Mutations in an antibody Fv designed against an integron gene cassette protein

Target, a bacterial integron gene cassette protein: MKFQNQPSVCFGIKESKGEFDGKAFSSTTFYLPADMAGNQSGRAIGVVTTPHKFGDASEFAKWAHLEKSFPVGGVPVLCDFDVVAGRDANGKDQAKLMLVGIRPAPANKG

Starting antibody Fv: VH: EVQLQESGPGLVKPGGSLSLSCAASGFTISRTGMSWVRQTPERGLEWVAYIGPYTNIQYAPSTVKGRFTVSRDNAKNTLYLQMNSLTSEDTAVYYCAAAKGNFPGAFGYWGQGTLVTVSS VL: DIQMTQSPASLSASVGDRVTITCRASENIYYNLAWYQQKPGKSPKLLVYNAILLQEGVPSRFSGSGSGTDFSLTISSLQPEDFATYYCQHWEGFVWTFGSGTKLEIK

A model of the two together, with the target as the first chain:
């Protein structure tokens, strides 16, 4: 089951490519806002992010032209998520989202 | 516990200005998509403005005609809506709303609403 | 622009009835629809997000179904506290649009 075209903001991307202990790896990681609903009692400055892998290392190059936008306040994006089974810290069943697509959001006409 | 509380009701003459505030507790407003939504009996619920975790600000097309500005103060955990050049069509109950965490297209939490009346 | 049609505009039902409310979109909106309940003098309350996911604390008699262009909210056994106005809402990128509402009244 996929949820497509979810609005978000990407605050950074990281390429990871190489070989370790005989095993090749190739990935791109997108840093999206952490879910801060619930038990956060204090204030925060800046954005807390969680990492989301999508694509191999070649995905990184598709975003390089937006480099200057990331420090200014991130890049508005549309995300596609697949819902996968998972468990919370108490062993309770909890749906988790896996990033299966990401692209820059079209500019809105203001 | 998540709570959103708008400023008290406002009465403004046509052409005037009003600033709304929405104090948030139980979550960090700077990390959450926040919206203003207004409601009238005739037109129902109408999205007005959105501010994302940073500079991603969006306004409802043509409805607000450049007259409204959304902003927030992260240190006060407070959302604002500045409304200028008000007309009777802007009379409504105004809600602040927070995006549902990992599902940011839905509004997971709502304030109680504040009535803005624009009349002579 | 994506047009939304919410129906019916009003509905009378008895406690214990099964009630279904619909929204149709003019174009595919995937699962990008939410359902809200609003009681008189109160703010909207999220019931269902992403068309099919039940919000925490919402009774299991509420369910959302559909995807693409056709969406439904169902109340399997109507309770006295369920008489309210119900709204669908879709989003496209960073633009949000609400349906016109369905007023659910006691018969």

The site combined the target's N-terminal stretch (Phe3, Gln4, Gln6, Pro7), contacted mainly by the light chain, with a largely nonpolar surface (Val9, Phe11, Val47, Pro76) under heavy CDR-H2. None of these antibodies was made or assayed, and all structures and binding effects were computed. Numbering is sequential along each chain. Residues marked heavy or light are the antibody's, and all others are the target's. Each step was compared with the parent, the best design up to that point.

Step 1 combined heavy Y109W, light Y30W and light G93H. Heavy Tyr109 had no steady contact, light Tyr30 rested on Gln4, and light Gly93 grazed Pro7 and Leu78. After these mutations, the antibody was predicted to bind more loosely. No reliable pose emerged, though the added bulk may have crowded the interface.

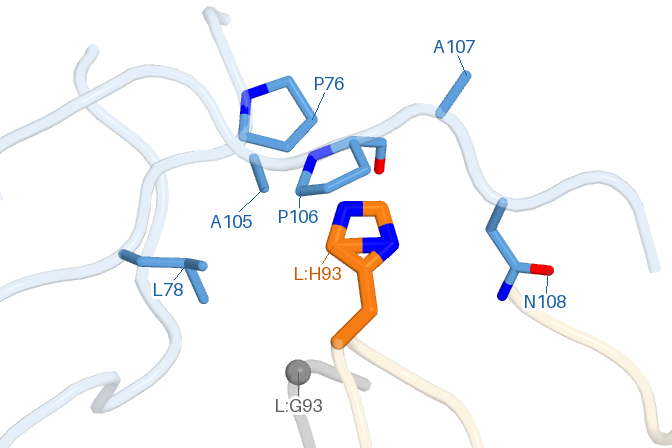
Light G93H is shown near Pro76, Leu78 and Ala105, with the old residue gray, the new one orange and the target blue. Throughout, dashed lines are the polar contacts of just the one model drawn; only those that persist from model to model count as bonds in the text.

Step 2 made heavy G26E, heavy N102I and light N32H. Heavy Gly26 brushed the Gln40 loop, heavy Asn102 lay against Asp35, and light Asn32 hydrogen-bonded to Gln6 and the Gln4 backbone. According to the model, these mutations likely diminished binding. The pose was uncertain, but isoleucine is a poor partner for aspartate, and histidine may not reproduce an amide's bonding geometry.

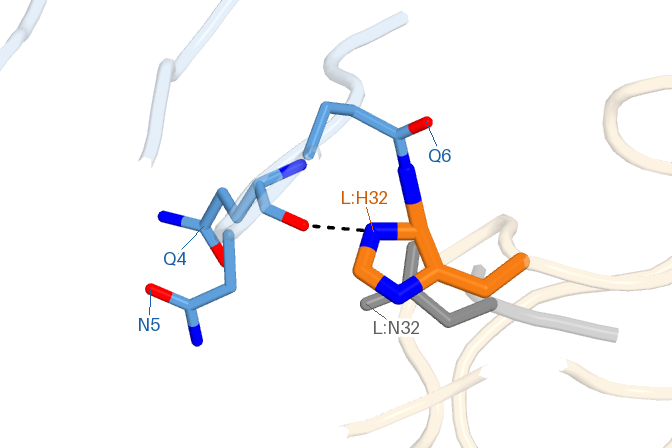
Light N32H is shown with Gln4, Asn5 and Gln6.

Step 3 introduced heavy R31N, heavy Y54R and light N32G. Heavy Arg31 touched Met36 and Val48, heavy Tyr54 covered Phe11, Gly46, Val47 and Gly73, and light Asn32 bonded to Gln4 and Gln6. Predicted affinity following these mutations turned out lower. The variant could not be placed with confidence; charge on a nonpolar patch and the missing amide were plausible causes.

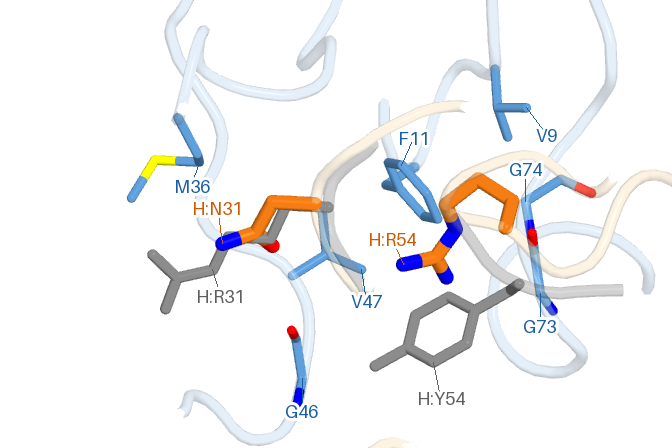
Heavy Y54R and R31N are overlaid on the parent's pose near Phe11, Met36 and Val47.

Step 4 paired heavy R31L and T55D with light F94L. Heavy Arg31 met Met36 and Val48, heavy Thr55 skimmed Val72 and Gly73, and light Phe94 contacted Pro7, Ser8, Pro76 and Ala105. Afterward, the antibody was expected to bind less tightly. New contacts were unresolved, but leucine may have lost the stacking that aromatic rings offer prolines.

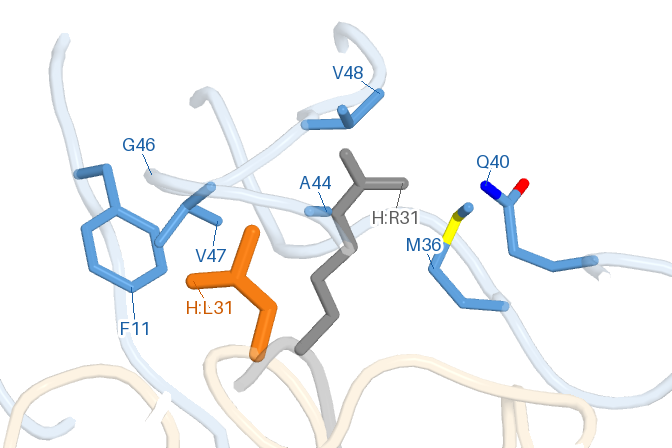
Heavy R31L is overlaid on the parent's pose near Met36, Ala44 and Val48.

Step 5 made heavy F103Y, light F94L and light V95F. Heavy Phe103 sat against Phe3 and Leu97, light Phe94 against Pro7 and Pro76, and light Val95 just reached Asn108. The model indicated that this set likely weakened binding. It gave no dependable pose, although altering both phenylalanines may have disturbed nonpolar packing.

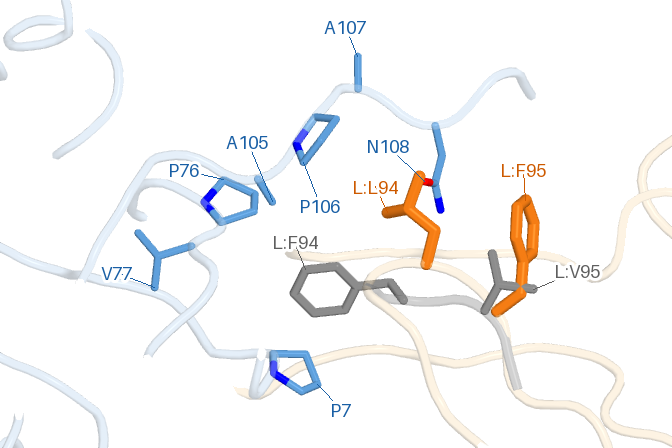
Light F94L and V95F are overlaid on the parent's pose near Pro7, Pro76 and Asn108.

Step 6 combined heavy N56T, at a residue touching Val9 and Pro76, with light N32R, at the amide bonded to Gln4 and Gln6. Computed affinity came out lower. The placement was unclear, and arginine was perhaps too long to keep those hydrogen bonds.

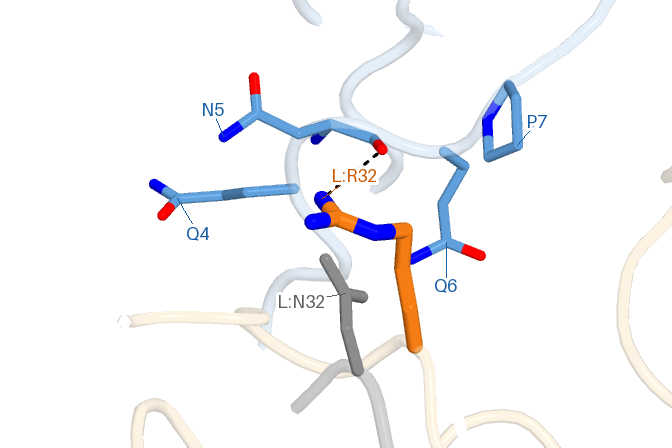
Light N32R is shown with Gln4, Gln6 and Pro7.

Step 7 introduced heavy Y54S and light N50L. Heavy Tyr54 lay over Phe11 and Val47, while light Asn50 touched Phe3 and hydrogen-bonded to Gln6. After both mutations, the antibody was predicted to bind more weakly. No firm pose was found, but serine covers little surface and leucine's side chain cannot hydrogen-bond.

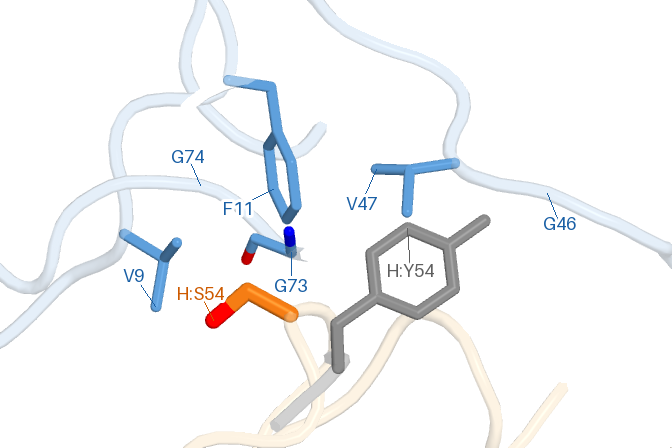
Heavy Y54S is overlaid on the parent's pose near Phe11, Val47 and Gly73.

Step 8 made heavy S30T, heavy P104V and light Y31N. Heavy Ser30 grazed Ala44 and Gly46, heavy Pro104 met Pro7, and light Tyr31 met Phe3. By the model's account, these mutations likely had little effect on binding, and the parent was kept. The pose was uncertain, so the apparent tolerance had no structural explanation.

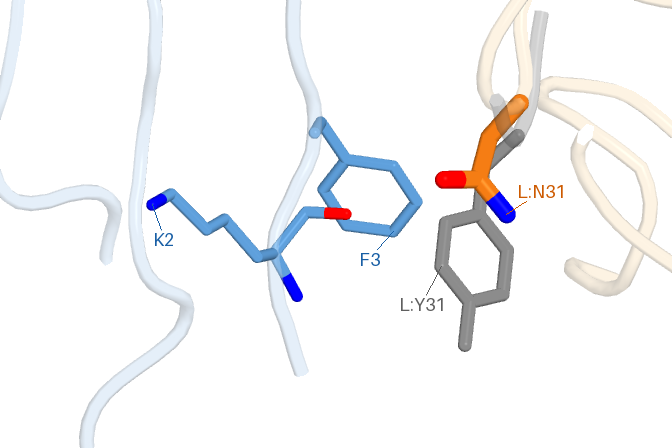
Light Y31N is shown with Lys2 and Phe3.

Step 9 combined heavy N56Y, heavy P104E and light F94Y. Heavy Asn56 contacted Val9 and Pro76, heavy Pro104 contacted Pro7, and light Phe94 touched both target prolines. Modelled affinity turned out lower. The complex was poorly defined, though a carboxylate beside Pro7 may have been costly to bury.

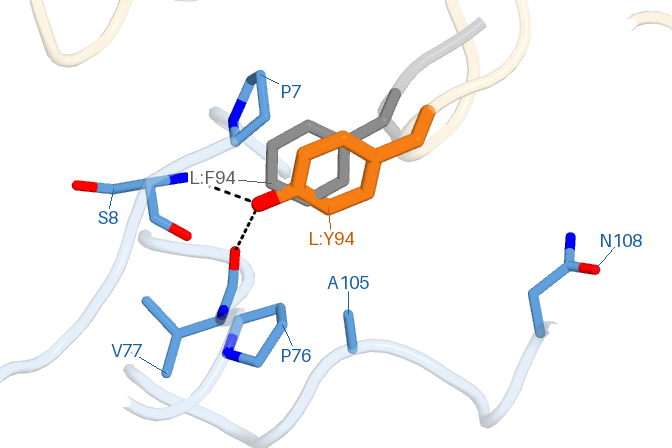
Light F94Y is shown with Pro7, Ser8, Pro76 and Ala105.

Step 10 made heavy Y54I and light F94N, replacing the rings on Phe11 and Val47 and on Pro7 and Pro76, respectively. The resulting antibody was expected to bind more loosely. Its contacts could not be established, but neither replacement offered a broad, flat face.

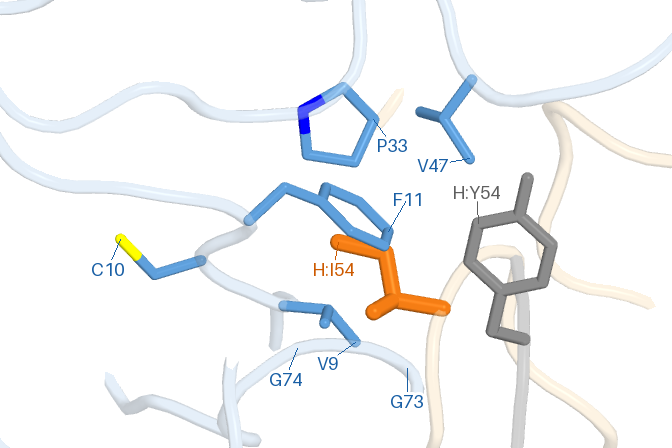
Heavy Y54I is overlaid on the parent's pose near Val9, Phe11 and Val47.

Step 11 introduced light Y30H and N32S, where the old residues had respectively rested on Gln4 and bonded to Gln4 and Gln6. The model suggested that the pair likely reduced binding. No trustworthy pose resulted, and serine may have been too short to replace the amide.

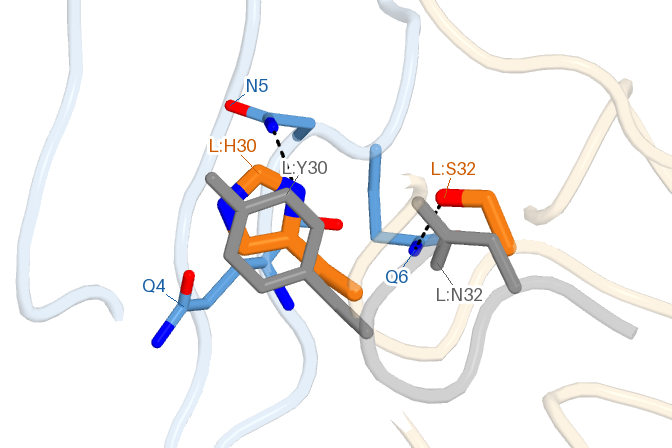
Light N32S and Y30H are shown with Gln4, Asn5 and Gln6.

Step 12 paired heavy Y54R, at the ring over Phe11 and Val47, with heavy F103Y, at the ring against Phe3 and Leu97. Predicted affinity following these mutations was lower. The arrangement was unresolved, but both added polarity to nonpolar contacts.

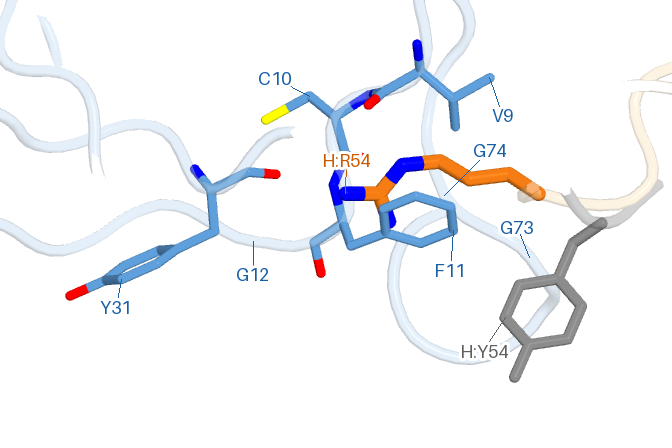
Heavy Y54R is overlaid on the parent's pose near Val9, Phe11 and Gly73.

Step 13 made heavy P53E, heavy Y109F and light N32S. Heavy Pro53 touched Phe11 and Pro33, heavy Tyr109 had no consistent partner, and light Asn32 bonded to Gln4 and Gln6. Afterward, the antibody was predicted to bind less tightly. The pose was unreliable; charge near Phe11 or loss of the amide could have contributed.

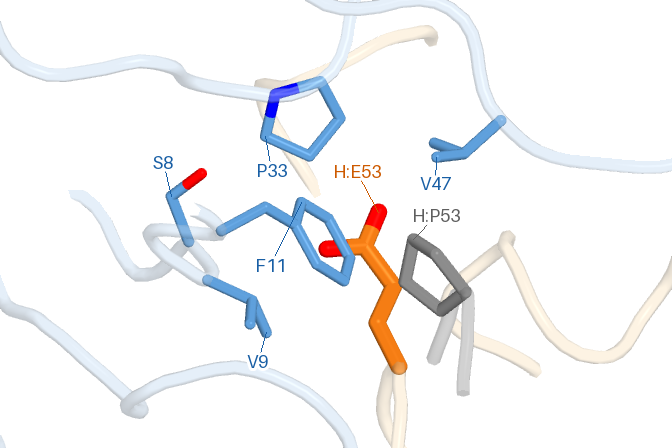
Heavy P53E is shown with Val9, Phe11 and Pro33.

Step 14 combined heavy F103W, at the contact with Phe3 and Leu97, and light N32K, at the bonds to Gln4 and Gln6. According to the model, these likely diminished binding. No clear placement emerged, and both side chains may have been too large.

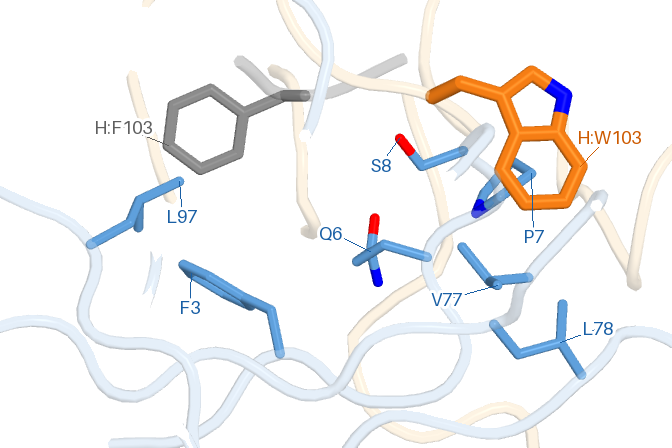
Heavy F103W is overlaid on the parent's pose near Phe3, Pro7 and Leu97.

Step 15 introduced heavy F103W, light W91S and light G93M. Heavy Phe103 met Phe3 and Leu97, light Trp91 lay on Pro7, and light Gly93 brushed Pro7 and Leu78. Computed affinity turned out lower. The pose was again doubtful, though removing the indole may have left Pro7 poorly covered.

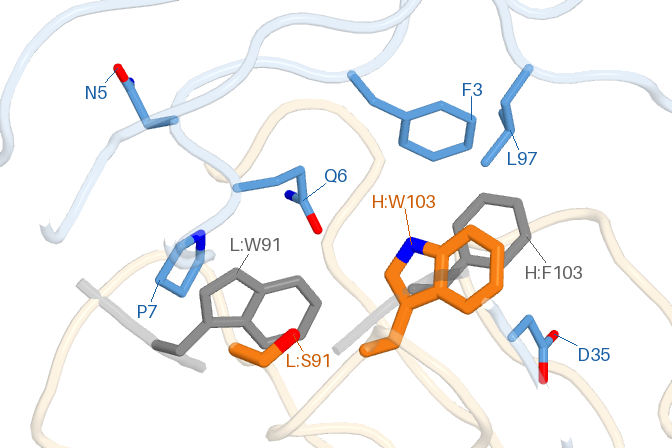
Heavy F103W and light W91S are shown with Phe3, Pro7 and Leu97.

Step 16 made heavy G52I and light Y31K. Heavy Gly52 had no steady contact, and light Tyr31 rested on Phe3. After these mutations, the antibody was predicted to bind much more tightly, and it became the parent. Heavy Ile52 packed against Val9 and Pro76, while light Lys31 kept the Phe3 contact and hydrogen-bonded to the Lys2 backbone. The pose shifted, bringing heavy Thr55 onto Phe11 and heavy Ile57 onto Pro76, while heavy Arg31 left Val48 and heavy Pro53 left Phe11 and Pro33. Added nonpolar packing and the new bond may both have helped, but their effects were not separated.

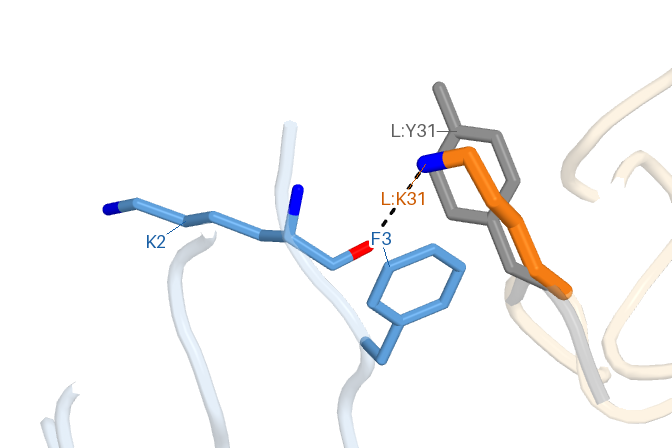
Light Y31K is shown with Lys2 and Phe3.

Step 17 combined heavy S30Y, heavy T55S and light L53P. In the new parent, heavy Ser30 lacked a steady contact, heavy Thr55 touched Phe11 and Gly73, and light Leu53 touched Phe3. The model indicated that these mutations likely enhanced binding, and they were carried forward. Heavy Ser55 gave up Phe11 but stayed against Gly73 and hydrogen-bonded to its backbone. Heavy Tyr30 only skimmed Gly46 and Val47, light Pro53 only grazed Phe3, and light Ile52 lost contact with Phe3. The new bond may have outweighed the lost packing, although no mutation was tried alone.

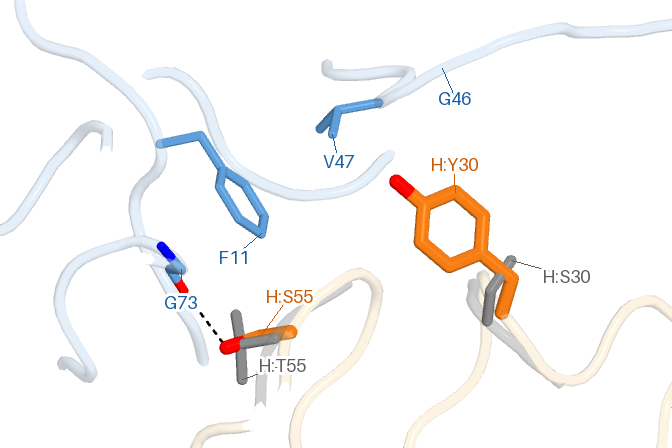
Heavy T55S and S30Y are shown with Phe11, Gly46, Val47 and Gly73.

The best design overall carried heavy S30Y, G52I and T55S and light Y31K and L53P. It was predicted to bind far better than the starting Fv, with moderate confidence in its interface.

Final antibody Fv: VH: EVQLQESGPGLVKPGGSLSLSCAASGFTIYRTGMSWVRQTPERGLEWVAYIIPYSNIQYAPSTVKGRFTVSRDNAKNTLYLQMNSLTSEDTAVYYCAAAKGNFPGAFGYWGQGTLVTVSS VL: DIQMTQSPASLSASVGDRVTITCRASENIYKNLAWYQQKPGKSPKLLVYNAIPLQEGVPSRFSGSGSGTDFSLTISSLQPEDFATYYCQHWEGFVWTFGSGTKLEIK

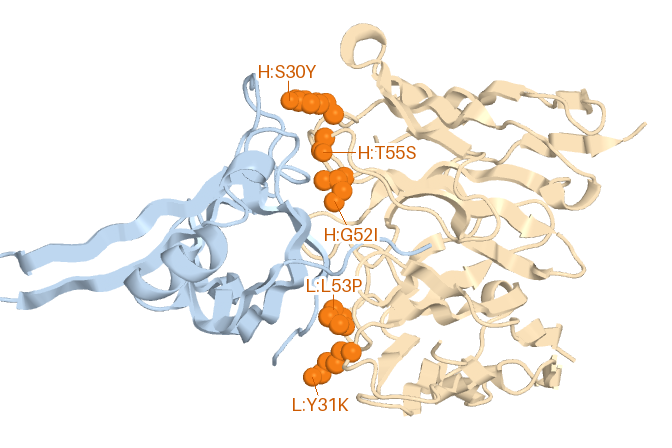
The final complex is shown with the target pale blue, the antibody pale orange and the mutated side chains as orange spheres.

The predictions favored aromatic rings on the target's nonpolar patches: heavy Tyr54 on Phe11 and Val47, heavy Phe103 on Phe3 and Leu97, light Trp91 on Pro7, and light Phe94 on Pro7 and Pro76. Branched aliphatic side chains suited the surface around Val9 and Pro76, as with heavy Ile52 and Ile57. Short amides at light 32 and 50 suited Gln6, and one at heavy 102 suited Asp35. The improved designs also offered hydrogen-bond donors to exposed target backbone, with light Lys31 reaching Lys2 and then heavy Ser55 reaching Gly73.

The predictions argued against replacing light Asn32, heavy Tyr54, heavy Phe103 or light Phe94, even with similar residues, and against placing charge on the nonpolar patches. Every variant altered at those positions fared worse, but each carried other mutations and lacked a reliable pose, so these cautions remain inferences.